# Fitting a nanobody around a leucine on Rof

A leucine sits near the end of a helix in Rof, a bacterial transcriptional antiterminator, offering a hydrophobic foothold among charged neighbours. Glutamates precede it, two arginines follow it, and a strand carrying an aspartate runs alongside. This was the surface covered by the starting nanobody.

Rof sequence: MSATDYVPIACAQHEKLEYAVLRRQKLRVELADAAGGRLGRVVLPTDVVTRDGAEWLNYRAEDGEGVVRLDRILAFSPVPA

Starting nanobody: QVQLVESGGGLVQAGGSLRLSCAASGSSGSTSATGWYRQAPGKQRDFLAVIMDKGGADYADSVKGRFTISRDNAKNTAYLQMNSLKVEDTAVYYCAAKVQPKGAHLYWGQGTQVTVSS

The two are predicted to dock like this:
Amino acid sequence: MSATDYVPIACAQHEKLEYAVLRRQKLRVELADAAGGRLGRVVLPTDVVTRDGAEWLNYRAEDGEGVVRLDRILAFSPVPA
Amino acid sequence: QVQLVESGGGLVQAGGSLRLSCAASGSSGSTSATGWYRQAPGKQRDFLAVIMDKGGADYADSVKGRFTISRDNAKNTAYLQMNSLKVEDTAVYYCAAKVQPKGAHLYWGQGTQVTVSS
């Protein structure tokens, strides 16, 4: 999928996501949906990658594995172990 | 492509020490971050320590004070010094790394067995 409308997130936020991957830190994320709604989820981030002109968070959740574009993550915070 | 190879595992008596190495090969870029993890039979893979190129080191509470992560950039190698080893430290130990330039997948090693006997 081409991501011609991708807006890079701040470098500091990118670094926090990479840190969470390496620390195996579960995150509570608030995701934007295509209709303008918001979805809160608890995820285990597994990687942060660049492809197709955008940056992506790979993750695992209770309902399986997923991928989200970084600019669709409206907020995130650590979930205590 | 980058490959990570762990070494330094083996059998050690409780109270002893081991140093694990994670050598990165196959890329002209350096690792930007390296983590150490372990997995005992029947358990999930646990985080132990991470070293970031700009942020220093951080540790799981369970190993803080006994384990030290470090890196040698000239050898493109990260280390885990493990002191005061306990039988419960018995596990397969893995390293994982992000490399520069950013954007690539996280790379994992194949693991090295550490067995601590009483």

All structures and binding changes here came from a computational model's assessment of each variant, not from measurements. Residues are numbered sequentially along each chain, without an antibody numbering scheme.

Initially, the nanobody's framework residues Tyr37 and Phe47 and its CDR2 residue Val50 surrounded that leucine, Rof's Leu22. Nearby, binder Asp58 bonded to Rof's Tyr19 and Arg23, while CDR3 held the target strand from Asp47 to Thr50. Each mutant was made from, and compared with, the best design so far, called the parent sequence.

## CDR3 and the patch between helix and strand

Tyr59Thr + Lys102Ile made a poorer predicted binder. Position 59 in CDR2 only grazed Rof's Arg23 with either side chain. In CDR3, Lys102 had brushed the target's His14 and Glu18, whereas isoleucine brushed Thr50. Removing a positive charge near a glutamate may have hurt, but such faint contacts explain little.

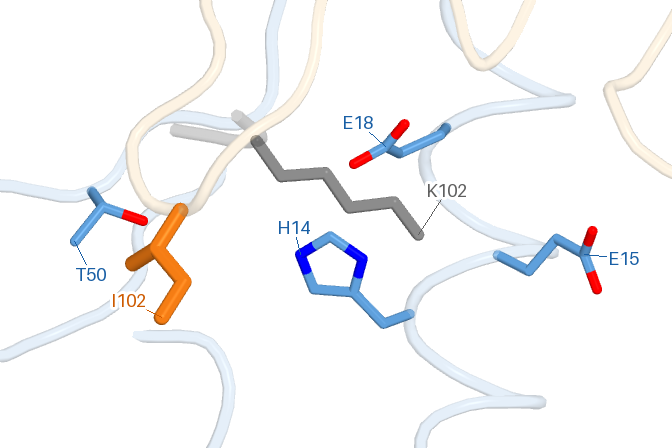
Lys102Ile is shown with the old side chain in gray, the new one in orange, and Rof's His14, Glu15, Glu18 and Thr50 in blue. Only one of the repeated predictions is pictured each time, with dashes for its possible hydrogen bonds; the text follows the consensus of the predictions, so the two can differ.

With Lys98Phe + Pro101Ser, both in CDR3, predicted affinity rose. Lys98 had formed a salt bridge with Rof's Asp47 and a hydrogen bond to the Val48 backbone. Phenylalanine gave these up and settled against the target's Glu18, Val21, Leu22 and Val48, while binder Ala104 gained a backbone hydrogen bond with Rof's Thr50. Covering that largely hydrophobic patch is the likeliest explanation, although position 101, which made no lasting contact, could have helped by reshaping the loop. This mutant became the parent sequence.

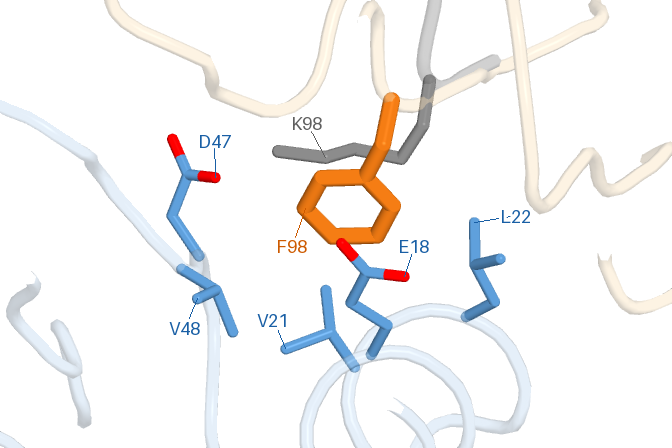
Lys98Phe is shown among Rof's Glu18, Val21, Leu22, Asp47 and Val48.

Tyr59Arg + Ala96Leu was predicted to impair binding. Leucine at the base of CDR3 made fuller contact with Rof's Leu22 than alanine had, while position 59 lost its light touch on Rof's Arg23. The contacts give no clear cause, though crowding or repulsion between the arginines is possible.

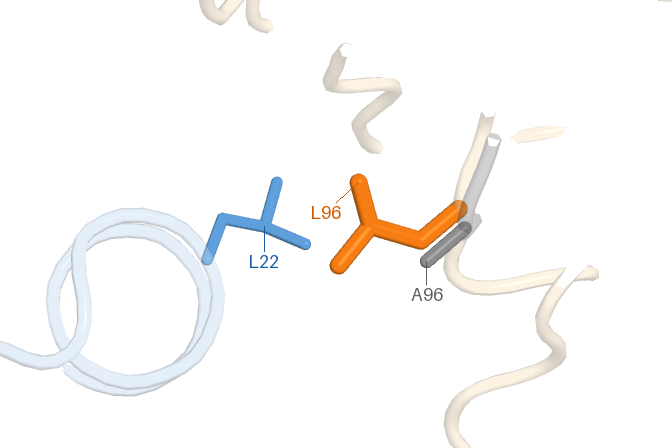
Ala96Leu appears beside Rof's Leu22.

Ser32Val + Phe98Tyr left computed binding about level. Tyrosine kept the ring's packing and added hydrogen bonds to Rof's Asp47 and the Val48 backbone, while Val32 in CDR1 merely skimmed the target's Glu15 and Glu18. The new bonds may only have repaid the cost of taking a hydroxyl out of water. Neither swap was kept.

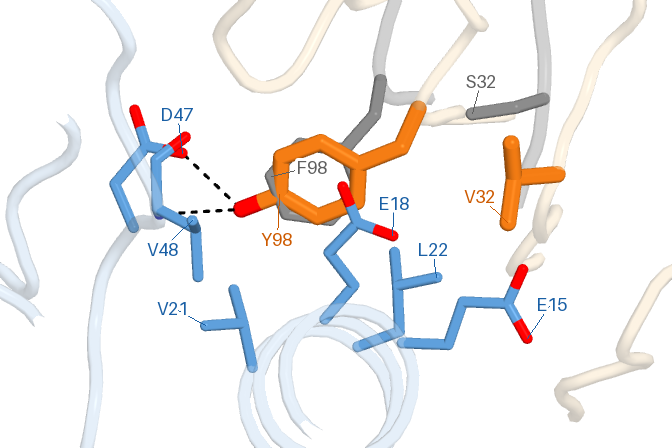
Phe98Tyr and Ser32Val are drawn with Rof's Glu15, Glu18, Val21, Leu22, Asp47 and Val48.

Predicted affinity fell sharply with Asp58Tyr + Phe98Leu, and the nanobody could no longer be placed reliably on Rof. Asp58 had supplied a hydrogen bond to the target's Tyr19 and a salt bridge to its Arg23. Tyrosine lacks that charge, and leucine at 98 lacks phenylalanine's broad face, so either swap could have been responsible.

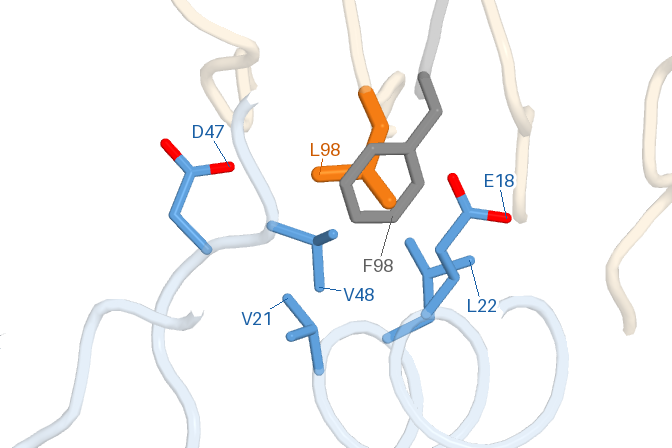
Phe98Leu is shown with Rof's Glu18, Val21, Leu22, Asp47 and Val48.

## Along the helix face

Val50Asn + Gly103His was a much poorer predicted binder. Val50 had rested against Rof's Tyr19 and Leu22, but the polar asparagine only grazed Leu22 and Arg23. In CDR3, position 103 moved from the edge of the target's Thr50 to the edge of Glu15. The whole nanobody shifted, separating its Phe47 from Rof's Leu22 and breaking its Arg45 backbone bond to Rof's Arg24. Polarity at 50 or bulk at 103 may have unseated it.

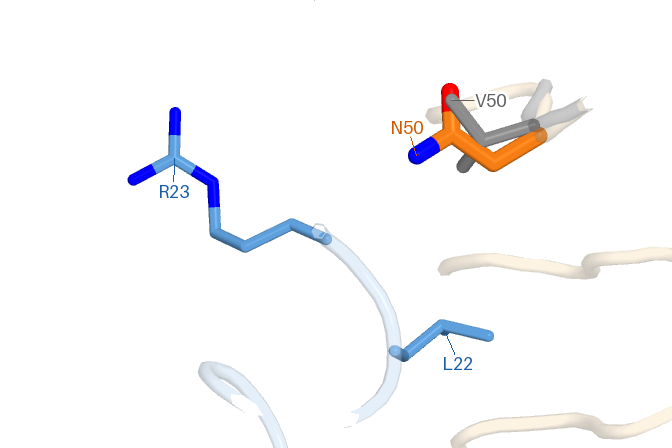
Val50Asn is shown near Rof's Leu22 and Arg23, with the old binder laid onto the new pose.

Computed binding also went far down with Phe98Arg + Ala104Lys. Arg98 formed salt bridges with Rof's Glu15 and Glu18 but abandoned Val21, Leu22 and Val48, and position 104 lost its backbone bond to the target's Thr50. Matching the helix's charge apparently could not make up for those losses.

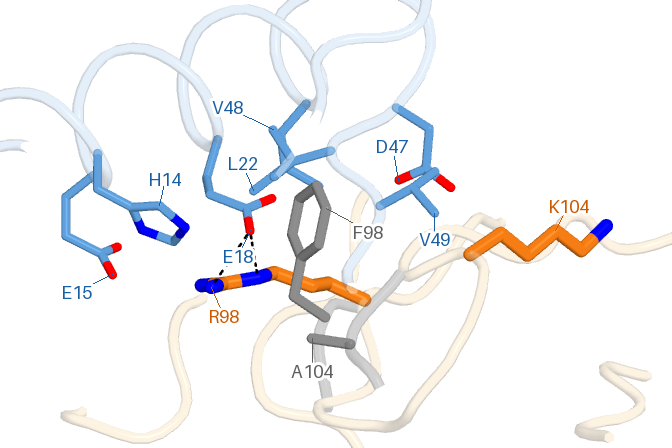
Phe98Arg and Ala104Lys appear with Rof's His14, Glu15, Glu18, Leu22 and Asp47 through Val49.

Val50Trp + Ala96Leu was predicted to impair binding severely, leaving no dependable model of the complex. Both original side chains were small and lay next to Rof's Leu22. Enlarging them together probably left too little room for it, even though both replacements were hydrophobic.

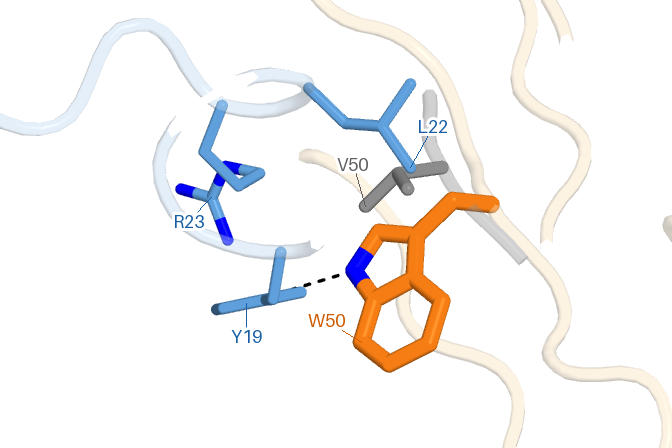
Val50Trp is drawn beside Rof's Tyr19, Leu22 and Arg23.

## The acidic rim

After Met52Leu + His105Arg, predicted affinity was essentially unchanged. In CDR2, leucine kept methionine's contacts with Rof's Glu15 and Tyr19 but lost Glu18. In CDR3, arginine lay against the target's Val49, as histidine had, and added a salt bridge to Asp47. The effects may have cancelled, or both may have been small. The parent sequence stayed as it was.

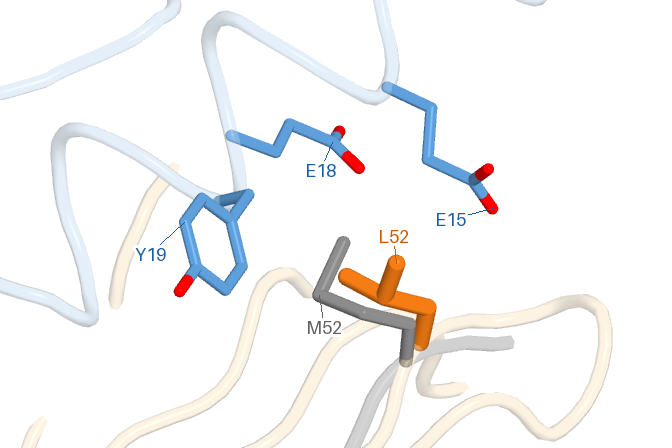
Met52Leu is shown against Rof's Glu15, Glu18 and Tyr19.

Ala104Arg + His105Arg gave a better predicted binder. Arg104 preserved the backbone bond to Rof's Thr50, and its long side chain reached the target's Glu18 to add packing and a salt bridge. Arg105 again paired with Rof's Asp47. CDR3 now engaged acids on both helix and strand while retaining Phe98. Since His105Arg had brought no gain alongside Met52Leu, Arg104 seems the likelier contributor, but it was never tested alone. Both arginines entered the parent sequence.

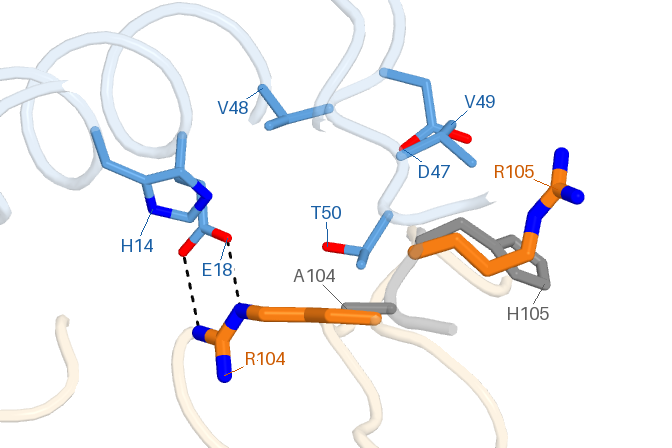
Ala104Arg and His105Arg are drawn with Rof's His14, Glu18 and Asp47 through Thr50.

Ala33Pro + Met52Ile made little difference to computed binding and was not carried forward. Proline in CDR1 pressed against Rof's Leu22, which alanine had only brushed, while isoleucine kept the target's Tyr19 and let go of Glu18. The bridge from binder Arg105 to Rof's Asp47 also disappeared, suggesting that it was dispensable or that the new packing offset its loss.

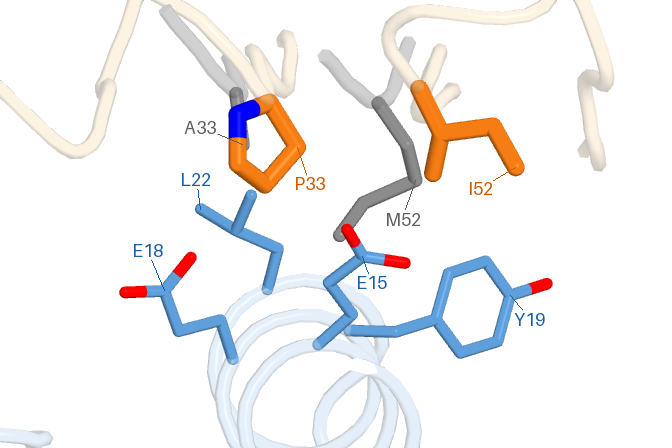
Met52Ile and Ala33Pro appear beside Rof's Glu15, Glu18, Tyr19 and Leu22.

## The hydrophobic centre and its polar neighbours

Predicted affinity was far lower for Phe98Pro + Leu106Ser, and no trustworthy binding arrangement emerged. Proline removed the aromatic ring from the hydrophobic patch and would also constrain the CDR3 backbone. Leu106 had bonded to Rof's Asp47 through its backbone, which serine could do in principle, provided the loop kept its shape.

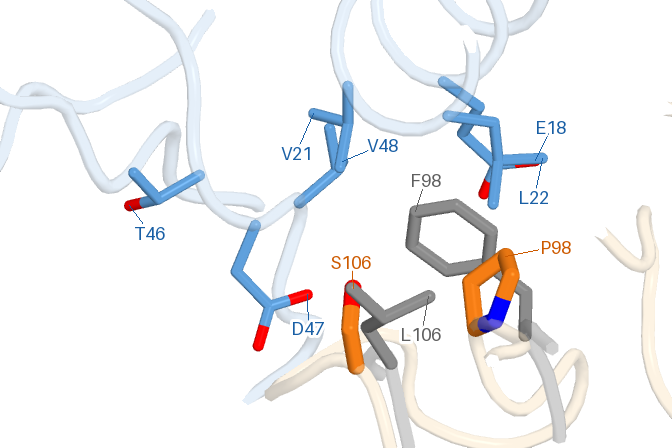
Phe98Pro and Leu106Ser are laid onto the earlier design's pose, near Rof's Glu18, Val21, Leu22 and Thr46 through Val48.

Gly35Phe + Asp58Ala sent computed binding steeply down, again leaving the nanobody's position uncertain. Gly35 in CDR1 had sat just within reach of Rof's Leu22, where a large ring might not fit. Alanine at 58 could make neither of aspartate's bonds to the target's Tyr19 and Arg23. As before, the loss of Asp58 came with another plausible cause.

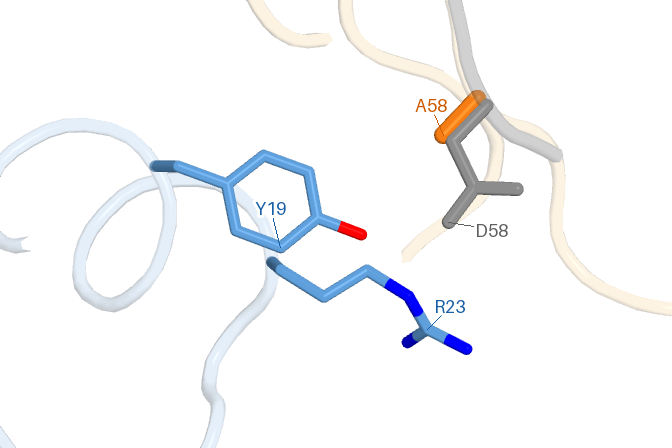
Asp58Ala is laid onto the earlier design's pose, beside Rof's Tyr19 and Arg23.

With Ser32Tyr + Phe98Tyr, predicted affinity fell. Neither residue at 32 held a lasting contact with Rof. Tyr98 again bonded to the target's Asp47 and Val48 backbone, but this time lost the packing against Val21 and Val48. The earlier Tyr98 mutant had kept that packing and held level, which suggests that the ring's seating mattered more than extra hydrogen bonds. However, both the partner swap and the parent sequence differed.

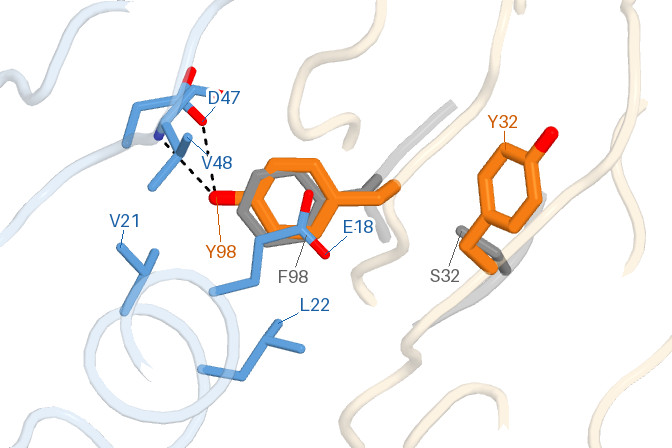
Phe98Tyr and Ser32Tyr are shown with Rof's Glu18, Val21, Leu22, Asp47 and Val48.

Gly35Ala + Arg104Tyr was a comparable predicted binder and was not retained. Alanine made closer contact with Rof's Leu22, while binder Phe47 lost its own. Tyr104 kept the backbone bond to the target's Thr50, lay against His14 and Glu18, and replaced the Glu18 salt bridge with a hydrogen bond. Reaching the helix from 104 may therefore matter more than carrying a charge.

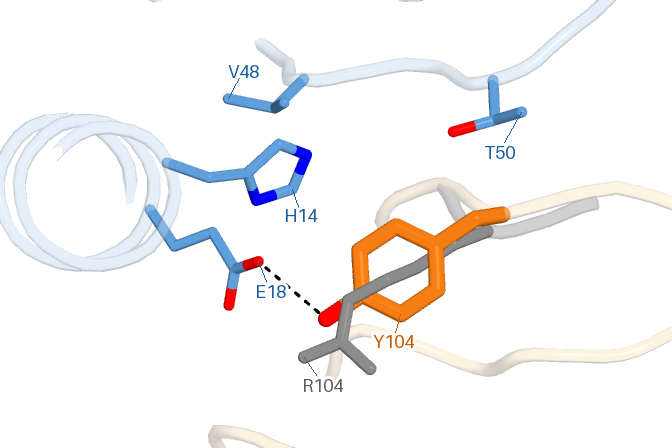
Arg104Tyr is drawn among Rof's His14, Glu18, Val48 and Thr50.

Val50Glu + Ala96Met was predicted to impair binding greatly. Glutamate gave up valine's packing against Rof's Tyr19 and Leu22 and paired with Arg24 in a displaced complex, while Met96 still only skimmed Leu22. Binder Tyr37 lost its hydrogen bond to that leucine's backbone, and binder Phe47 lost its packing there. A charge at 50 was probably ill suited to so hydrophobic a spot.

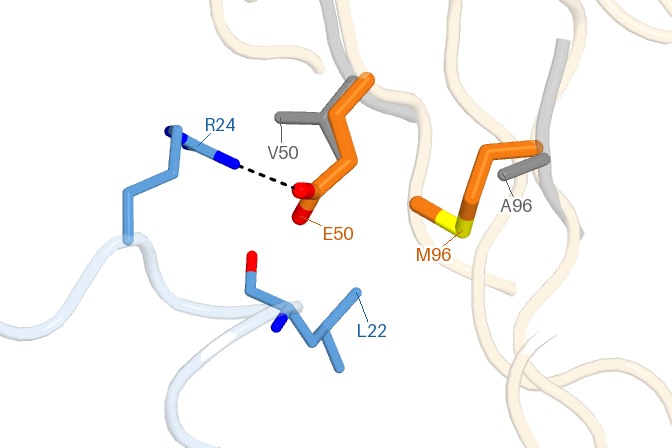
Val50Glu and Ala96Met appear near Rof's Leu22 and Arg24, with the old binder laid onto the new pose.

Val50Asn + Phe98Ala produced a far poorer predicted binder, with no reliable placement on the target. Val50 and Phe98 had both leaned on Rof's Leu22. Making one polar and cutting the other to a methyl group presumably removed much of its hydrophobic cover.

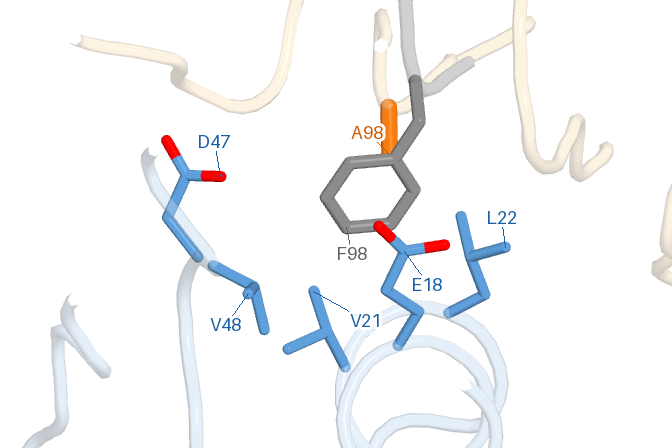
Phe98Ala is laid onto the earlier design's pose, with Rof's Glu18, Val21, Leu22, Asp47 and Val48.

## The whole interface

The best design carried Lys98Phe + Pro101Ser + Ala104Arg + His105Arg. Its predicted affinity was far higher than the starting nanobody's, and its interface was modelled with confidence.

Final nanobody: QVQLVESGGGLVQAGGSLRLSCAASGSSGSTSATGWYRQAPGKQRDFLAVIMDKGGADYADSVKGRFTISRDNAKNTAYLQMNSLKVEDTAVYYCAAFVQSKGRRLYWGQGTQVTVSS

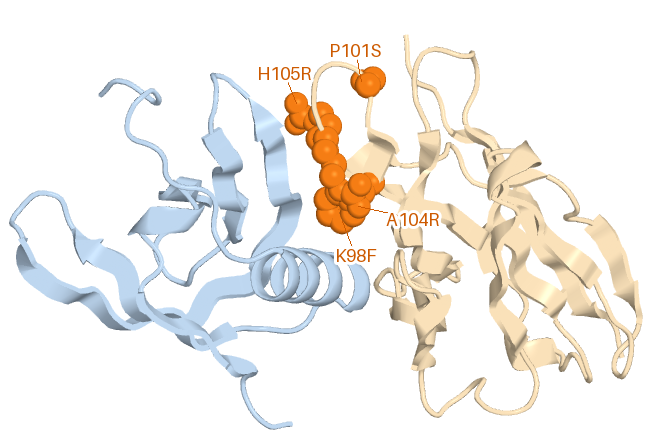
The final complex shows Rof in pale blue and the nanobody in pale orange, with side chains that differ from the start as orange spheres.

The predictions favor a snug hydrophobic collar around Rof's Leu22. On the binder, that means a compact valine at 50, the framework rings Tyr37 and Phe47, and an aromatic residue at 98, preferably phenylalanine, that also covers the target's Val21 and Val48.

Around that centre, they favor keeping binder Asp58 opposite Rof's Tyr19 and Arg23, along with the backbone bonds from binder positions 45, 104 and 106 to Rof's Arg24, Thr50 and Asp47, respectively. Position 104 suits a long side chain that can bond to the target's Glu18, such as arginine or tyrosine. Arginine at 105 complements Rof's Asp47, though its own benefit is uncertain.

Because the swaps came in pairs, the warnings are inferences. The predictions argue against polar or very bulky residues at 50, non-aromatic residues at 98, large side chains at 35 or 96, and removing the acid at 58. New salt bridges accompanied better predicted binding only when the hydrophobic centre stayed intact.